Side-chain replacements in a minibinder against a Sutterella cyclophilin-like domain-containing protein

Target sequence: MKRMVAAAAAAGIAAVSGAAGAETISMTIGAKTFDVEMNGTEAAANLVKRLPLSQPFENFGKLERITYLKPALDTGKDALTASPKRGDLAYYIPWGNLCVFLIGGNAPSDDLVILGHMEEEALVALEKSGTSRVELRQKK

Starting binder, 71 residues: SEEALEHLEELVEALEENPEDAVLIRKRLKLFVKDMSKAAAQQARDILHKGMRNDEPVEDIKEALLKVVNQ

Modelled complex:
Amino acid sequence: MKRMVAAAAAAGIAAVSGAAGAETISMTIGAKTFDVEMNGTEAAANLVKRLPLSQPFENFGKLERITYLKPALDTGKDALTASPKRGDLAYYIPWGNLCVFLIGGNAPSDDLVILGHMEEEALVALEKSGTSRVELRQKK
Amino acid sequence: SEEALEHLEELVEALEENPEDAVLIRKRLKLFVKDMSKAAAQQARDILHKGMRNDEPVEDIKEALLKVVNQ
């Protein structure tokens, strides 16, 4: 194993840590289930610990789908500067809501933590459903 | 207060001029409510969310938010 990148997996050691903090969850909208790629932030990990979650994700114009979390998500010391893009799953601290961005933001926010990202098929499903119940689950 | 009314006009401007910028819109509401009670700030948030959810005219959202200031 010459490119024993594997022990190396040294990179692998860091990657394993990153992989432990970076995981895929599932989002179910109606009869369809999609992957959401969570990033390795403390906030993302703390959301995953609270799954499953099943509640309405409500329209916020055509800009977002939002749902309130009670209690508030612990965002730890994660960086707050974010310019959200279509497909980002994020947490808006002042309202205590999860949001899925359907249209990209123009400016960075000091109040927003990006948690993960989902692909176009999930976004199309959210746009078609409008305000409706969404389920988030850990993928074992 | 005069400052809250000024911030409300800025929120209305964001809703009219930058309706695709959710970050900006939320920032303007945050300024509008910064000195309000927790209950009044909650009312303002709910008014904006409901207005956005239902695609209400900006004028109706403004009118509803003005009532929070005048309570």

The site combined aromatic target residues (F60, Y68, Y92, W95) with acidic ones (E58, E64, D111). The binder met it with A22, V23, R26, L29 and K30 from helix 2, and R45, L48, H49, M52 and R53 from helix 3. Throughout, residues numbered 57 or lower are the binder's, and those numbered 58 or higher are the target's. All structures and binding changes were computed, not measured.

1. R26->A was predicted to render the binder far less potent than the starting design. The arginine had lain against target F60, Y92 and W95, with a salt bridge to E64 and a hydrogen bond to N97. The alanine variant could not be placed reliably, probably because a methyl group can neither fill that aromatic pocket nor pair with its acid.

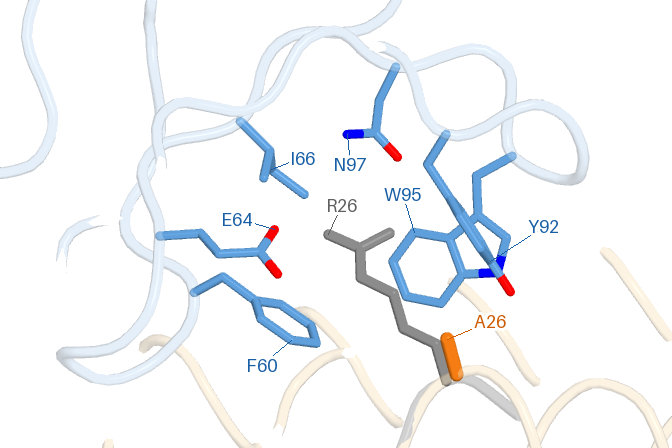
R26->A laid onto the earlier pose, with the old side chain gray, the new one orange, and target residues including F60, E64 and W95 blue. The close-ups each come from a single predicted structure, whose polar contacts are dashed; some don't hold up in repeat predictions, and the text doesn't count them.

2. Summary for H49->T: essentially no change in predicted binding. Histidine had hydrogen-bonded to target E58 and Y68, whereas threonine rested against F60 and W95. The backbone hydrogen bond from M52 to target G61 also disappeared. New nonpolar contact may have offset these losses, and the starting design was retained.

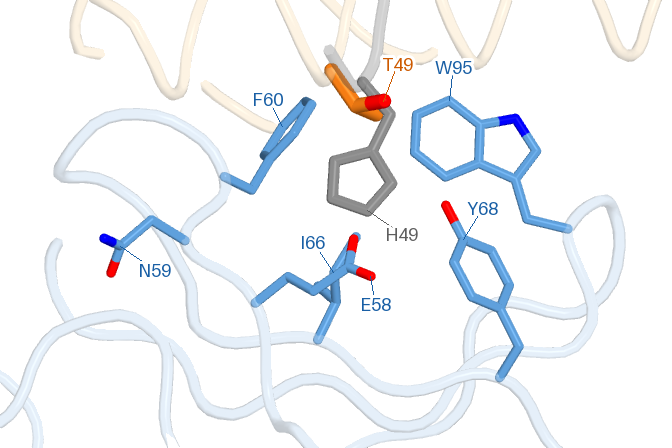
H49->T with target E58, F60, Y68 and W95.

3. Logged D21->L + A22->E + V23->I. Predicted affinity: greatly worsened. A22 had sat against target L63 and E64, and V23 against P84 and S109, while D21 only grazed N106. No dependable binding mode emerged. A glutamate beside E64 could be repelled, but that replacement was not isolated.

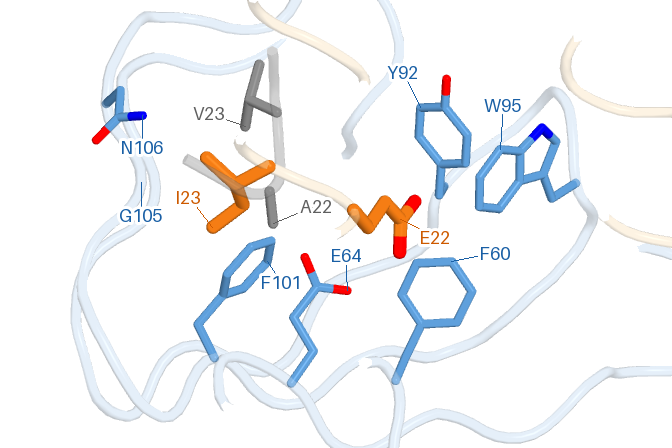
A22->E + V23->I near target E64, F101 and N106.

4. Scoring of R53->F placed its predicted binding far below the starting design. Phenylalanine gave up the salt bridge to target E58 and lay along N59, G61 and K62. Elsewhere, R26 lost its hydrogen bond to N97, R45 left Y68 and L48 left W95. Despite gains at D21 and A22, the rigid ring may have shifted the binder unfavorably.

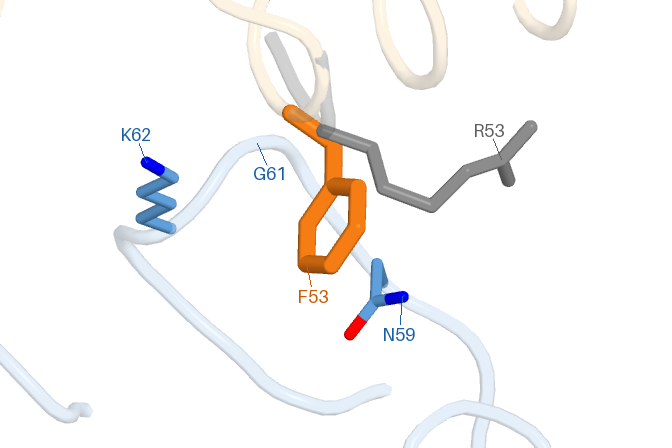
R53->F beside target N59, G61 and K62, with the old binder laid onto the new pose.

5. Applied to the starting design, R26->M + R45->Y + M52->R strongly disfavored modelled binding and left the pose uncertain. The original residues had supplied the salt bridge to target E64, a hydrogen bond to the W95 backbone, and contact with F60 and G61, respectively. Disturbing any of these could have contributed.

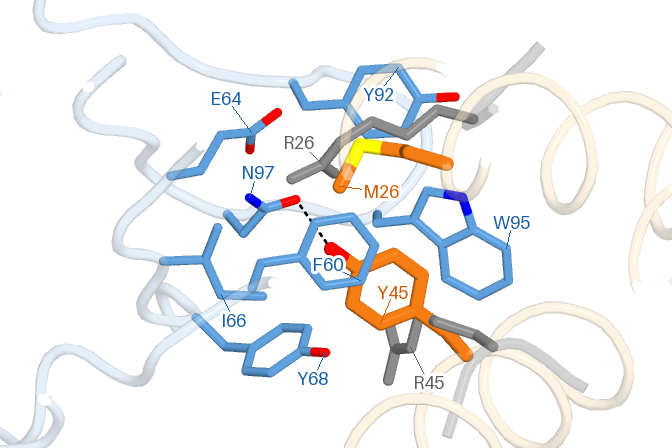
R26->M + R45->Y with target E64, Y68 and W95.

6. Put simply, R53->L was expected to leave the binder sticking about as before, and it was not kept. Leucine still touched target E58 and N59 but could form no salt bridge. That charge pair thus seemed dispensable, suggesting that phenylalanine's problem had been its shape or bulk.

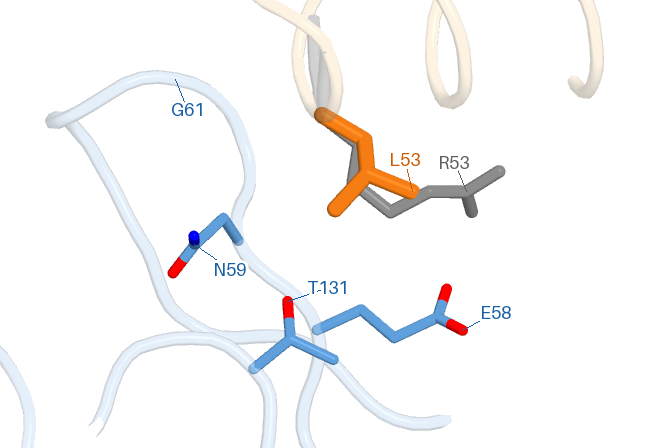
R53->L beside target E58 and N59.

7. R26->K was predicted to render the binder more potent, and it became the best design so far. Lysine kept the contacts with target F60, Y92 and W95 and the E64 salt bridge, though not the N97 hydrogen bond. Nearby, D21 gained contact with N106, A22 with F60 and V23 with F101. The slimmer cation may have let helix 2 settle more closely.

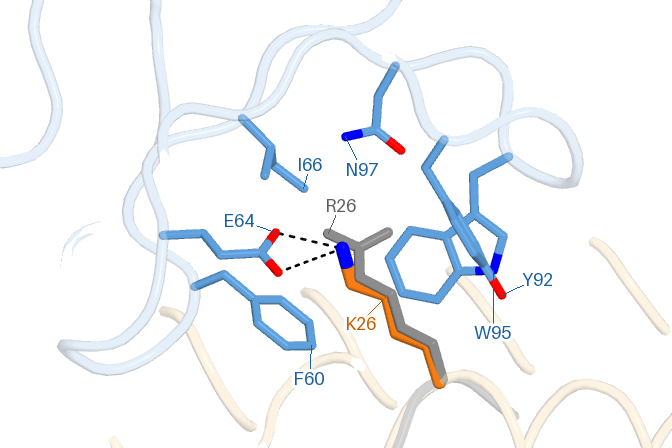
R26->K among target F60, E64, Y92 and W95.

8. Summary for P19->F + D21->M + R45->Y: predicted binding moved sharply downward from the K26 design. Tyrosine touched target Y68 as well as W95, but F19 and M21 only skimmed the surface. The hydrogen bond from D21 to the A107 backbone vanished, and V23 lost F101 and A107. Loosening at the start of helix 2 was one possible cause.

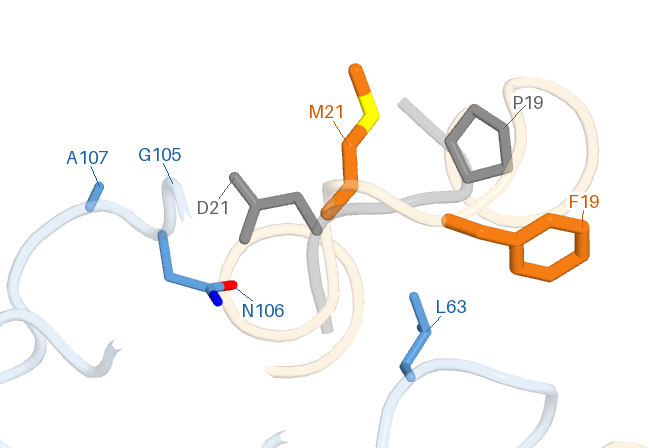
P19->F + D21->M near target L63, N106 and A107.

9. Logged K26->I. Predicted affinity: greatly worsened, with no trustworthy placement of the binder. Lysine had run past target F60, Y92 and W95 to pair with E64. Isoleucine is nonpolar enough for aromatic neighbors, but presumably lacked the reach and charge.

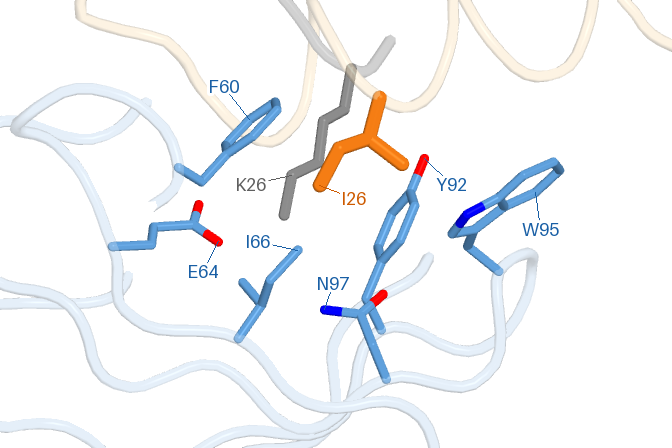
K26->I among target F60, E64, Y92 and W95.

10. Scoring of E20->G placed its predicted binding about level with the best design so far, which was retained. Glutamate and glycine alike only brushed target L63, I103 and N106, so this loop side chain apparently contributed little.

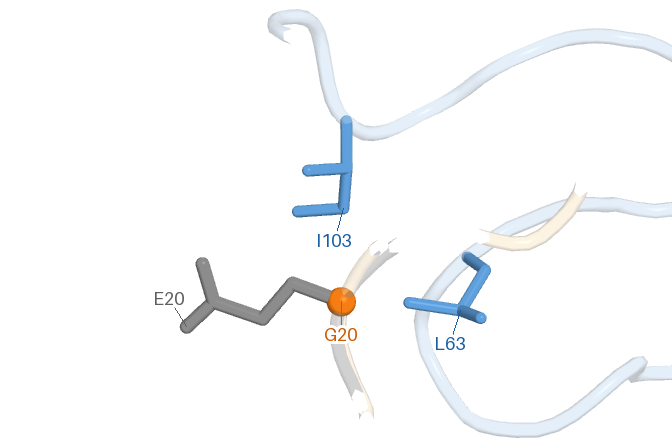
E20->G near target L63 and I103.

11. Applied to the K26 design, P19->M + H49->K + R53->T disfavored modelled binding. M19 stayed peripheral. K49 formed a salt bridge with target E58 and kept a hydrogen bond to Y68, while T53 left E58 for N59 and the G61 backbone. L48 lost W95, and M52 lost its backbone bond to G61. Both losses had been tolerated in variant 2, so the contacts did not clearly explain the decline.

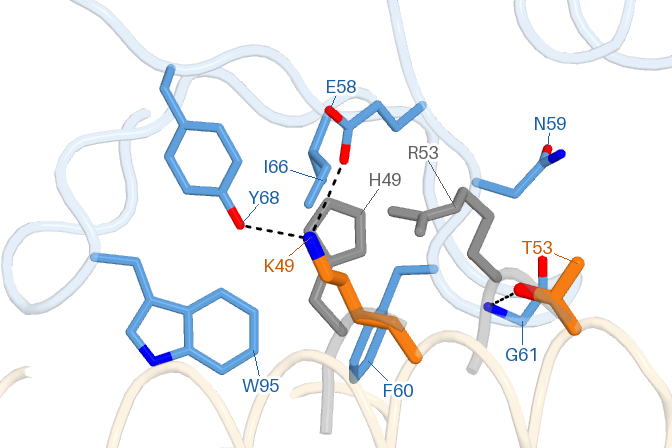
H49->K + R53->T with target E58, N59, G61 and Y68.

12. Put simply, K26->V was expected to make the binder stick far less tightly. Valine still touched target F60, Y92 and W95, but the E64 salt bridge was gone, as was the packing of K30 with D111 and H49 with Y68. Nonpolar contact alone appeared insufficient in this pocket.

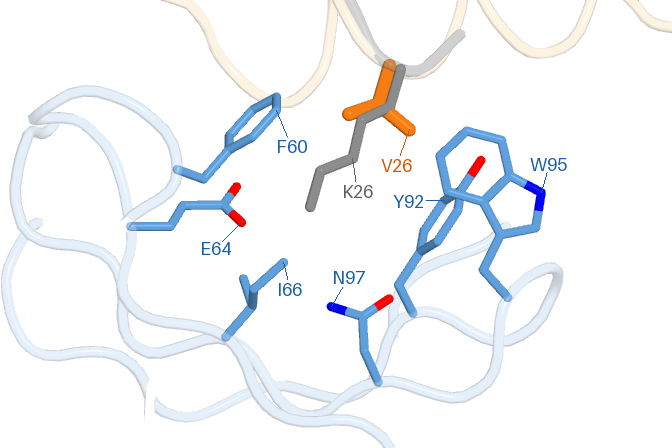
K26->V among target F60, E64, Y92 and W95.

13. H49->V + R53->K + P57->S was predicted to leave the binder about equally potent, and was not kept. Valine traded hydrogen bonds to target E58 and Y68 for a nonpolar seat on F60, I66 and W95, possibly an even exchange. K53 touched N59 instead of E58, and position 57 made no lasting contact in either form.

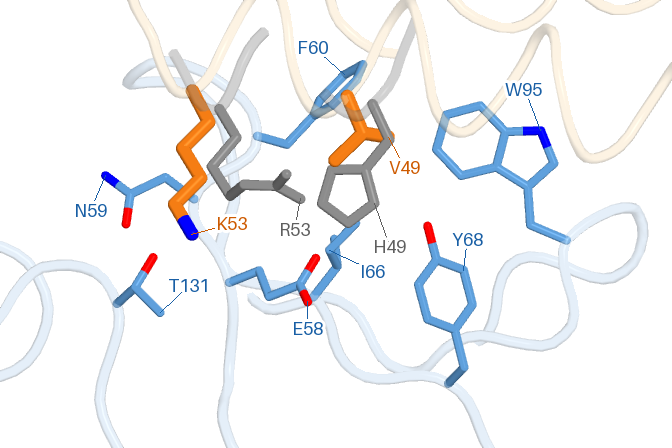
H49->V + R53->K with target E58, N59, F60 and I66.

14. Summary for L29->F + R53->K + D55->E: predicted binding moved upward, and all three joined K26 in the best design so far. F29 stayed against target W95, and K53 kept the E58 salt bridge while adding T131. E55 formed a salt bridge with K62, where the shorter aspartate had found no steady partner. A22 lost F60, and K30 its packing with D111. The new charge pair and the ring against W95 were plausible contributors, but neither was isolated.

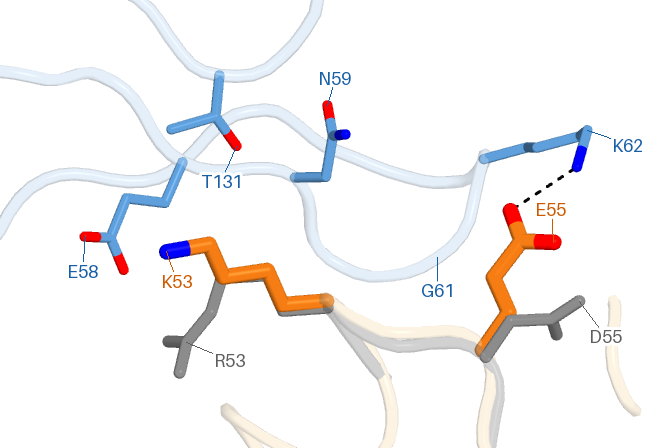
R53->K + D55->E with target E58, K62 and T131.

15. Logged E20->G, now on the updated design. Predicted affinity: roughly maintained. Glycine again made only glancing contact with target L63, I103 and N106, this time also G104, as befitted a position on the rim. E20 stayed.

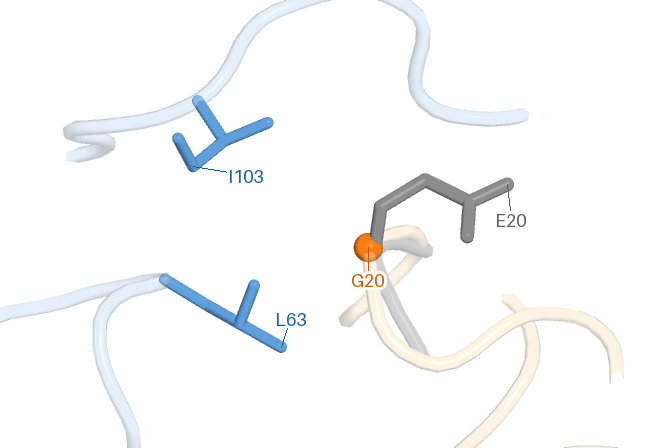
E20->G beside target L63 and I103.

16. Scoring of V23->M placed its predicted binding about level with the best design so far. Methionine kept target P84, F101, N106 and A107, lost S109, and reached Y92 and L112. The pocket seemed to accept a longer, flexible chain without rewarding it, and V23 stayed.

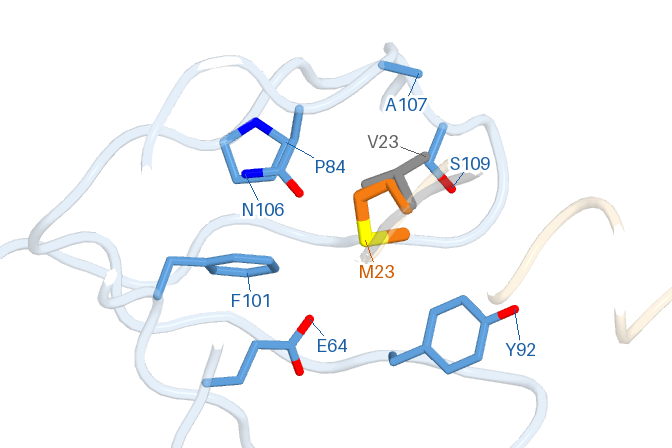
V23->M among target P84, Y92, F101 and A107.

17. Applied to the best design so far, V23->Y + L48->I + E55->D strongly disfavored modelled binding, and no convincing complex formed. Tyrosine may have crowded valine's place by target P84 and F101. The other replacements altered the branching against F60 and W95 and shortened the acid that had reached K62, so the cause remained unresolved.

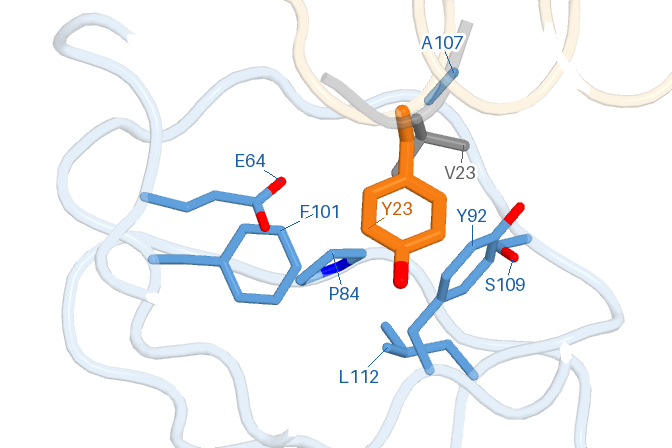
V23->Y among target P84, Y92, F101 and L112.

18. Put simply, A22->G + V23->H + H49->N was expected to make the binder stick far less tightly, and its position became unreliable. Glycine removed a methyl group beside target L63 and E64 and can weaken a helix. Histidine brought a polar ring toward P84 and F101, and asparagine replaced the partner of E58 and Y68. Their effects could not be separated.

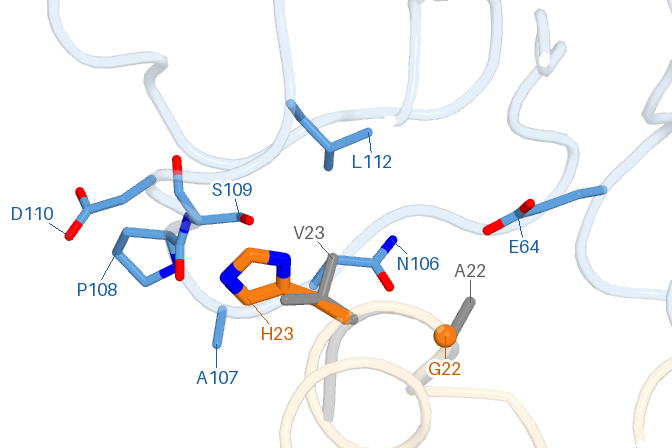
A22->G + V23->H laid onto the earlier pose, near target E64, N106 and A107.

19. K30->Y + M52->Y + E55->W was predicted to render the binder far less potent, with no well-defined docking. Large rings replaced the salt-bridge partners of target D111 and K62 and the flexible methionine against F60 and G61. Lost charge pairing, crowding or both may have been responsible.

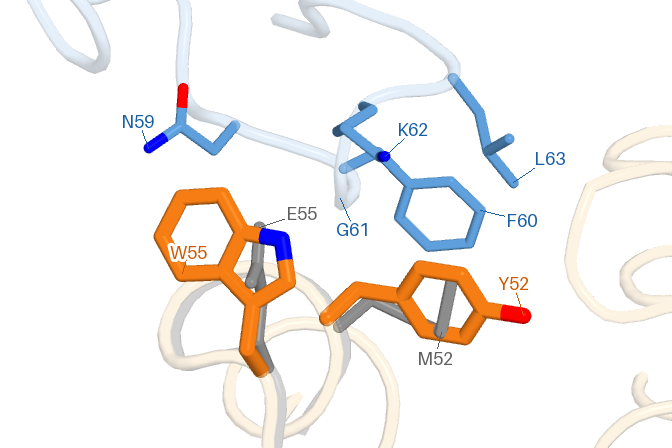
M52->Y + E55->W beside target F60, G61 and K62.

The best design overall was variant 14, carrying R26->K + L29->F + R53->K + D55->E. Its predicted binding was far better than that of the start, and its interface was modelled with confidence.

Final sequence: SEEALEHLEELVEALEENPEDAVLIKKRFKLFVKDMSKAAAQQARDILHKGMKNEEPVEDIKEALLKVVNQ

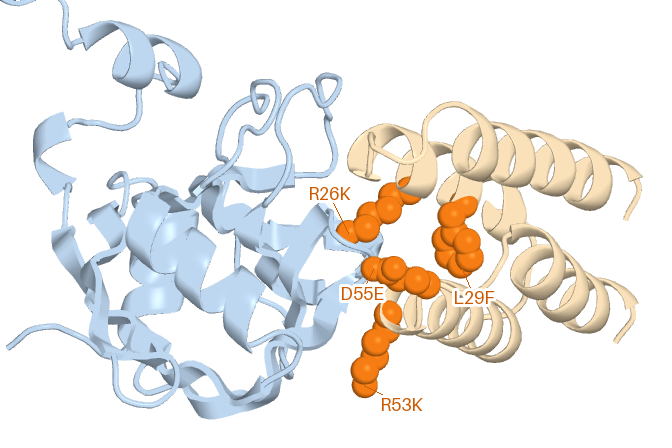
The final complex, with the target pale blue, the binder pale orange and the side chains that differ from the start as orange spheres.

The predictions favored, most clearly, a long cation at binder position 26, lying against target F60, Y92 and W95 and pairing with E64. Lysine did better than arginine, while alanine, valine and isoleucine did far worse. Around it, the favored design had small A22 against L63 and E64, valine at 23 (or equally methionine) by P84 and F101, and F29, R45, L48 and M52 covering the aromatic surface of W95, Y68 and F60. At the edges, K30, K53 and E55 met the opposite charges of D111, E58 and K62.

The predictions left latitude at position 20 for glycine, at 49 for threonine and at 53 for leucine. They argued against short, uncharged residues at 26 and phenylalanine at 53. More tentatively, since the evidence came from combined replacements, they also disfavored nonpolar residues at 21, glutamate or glycine at 22, rings at 23, 30, 45 or 55, and the loss of M52.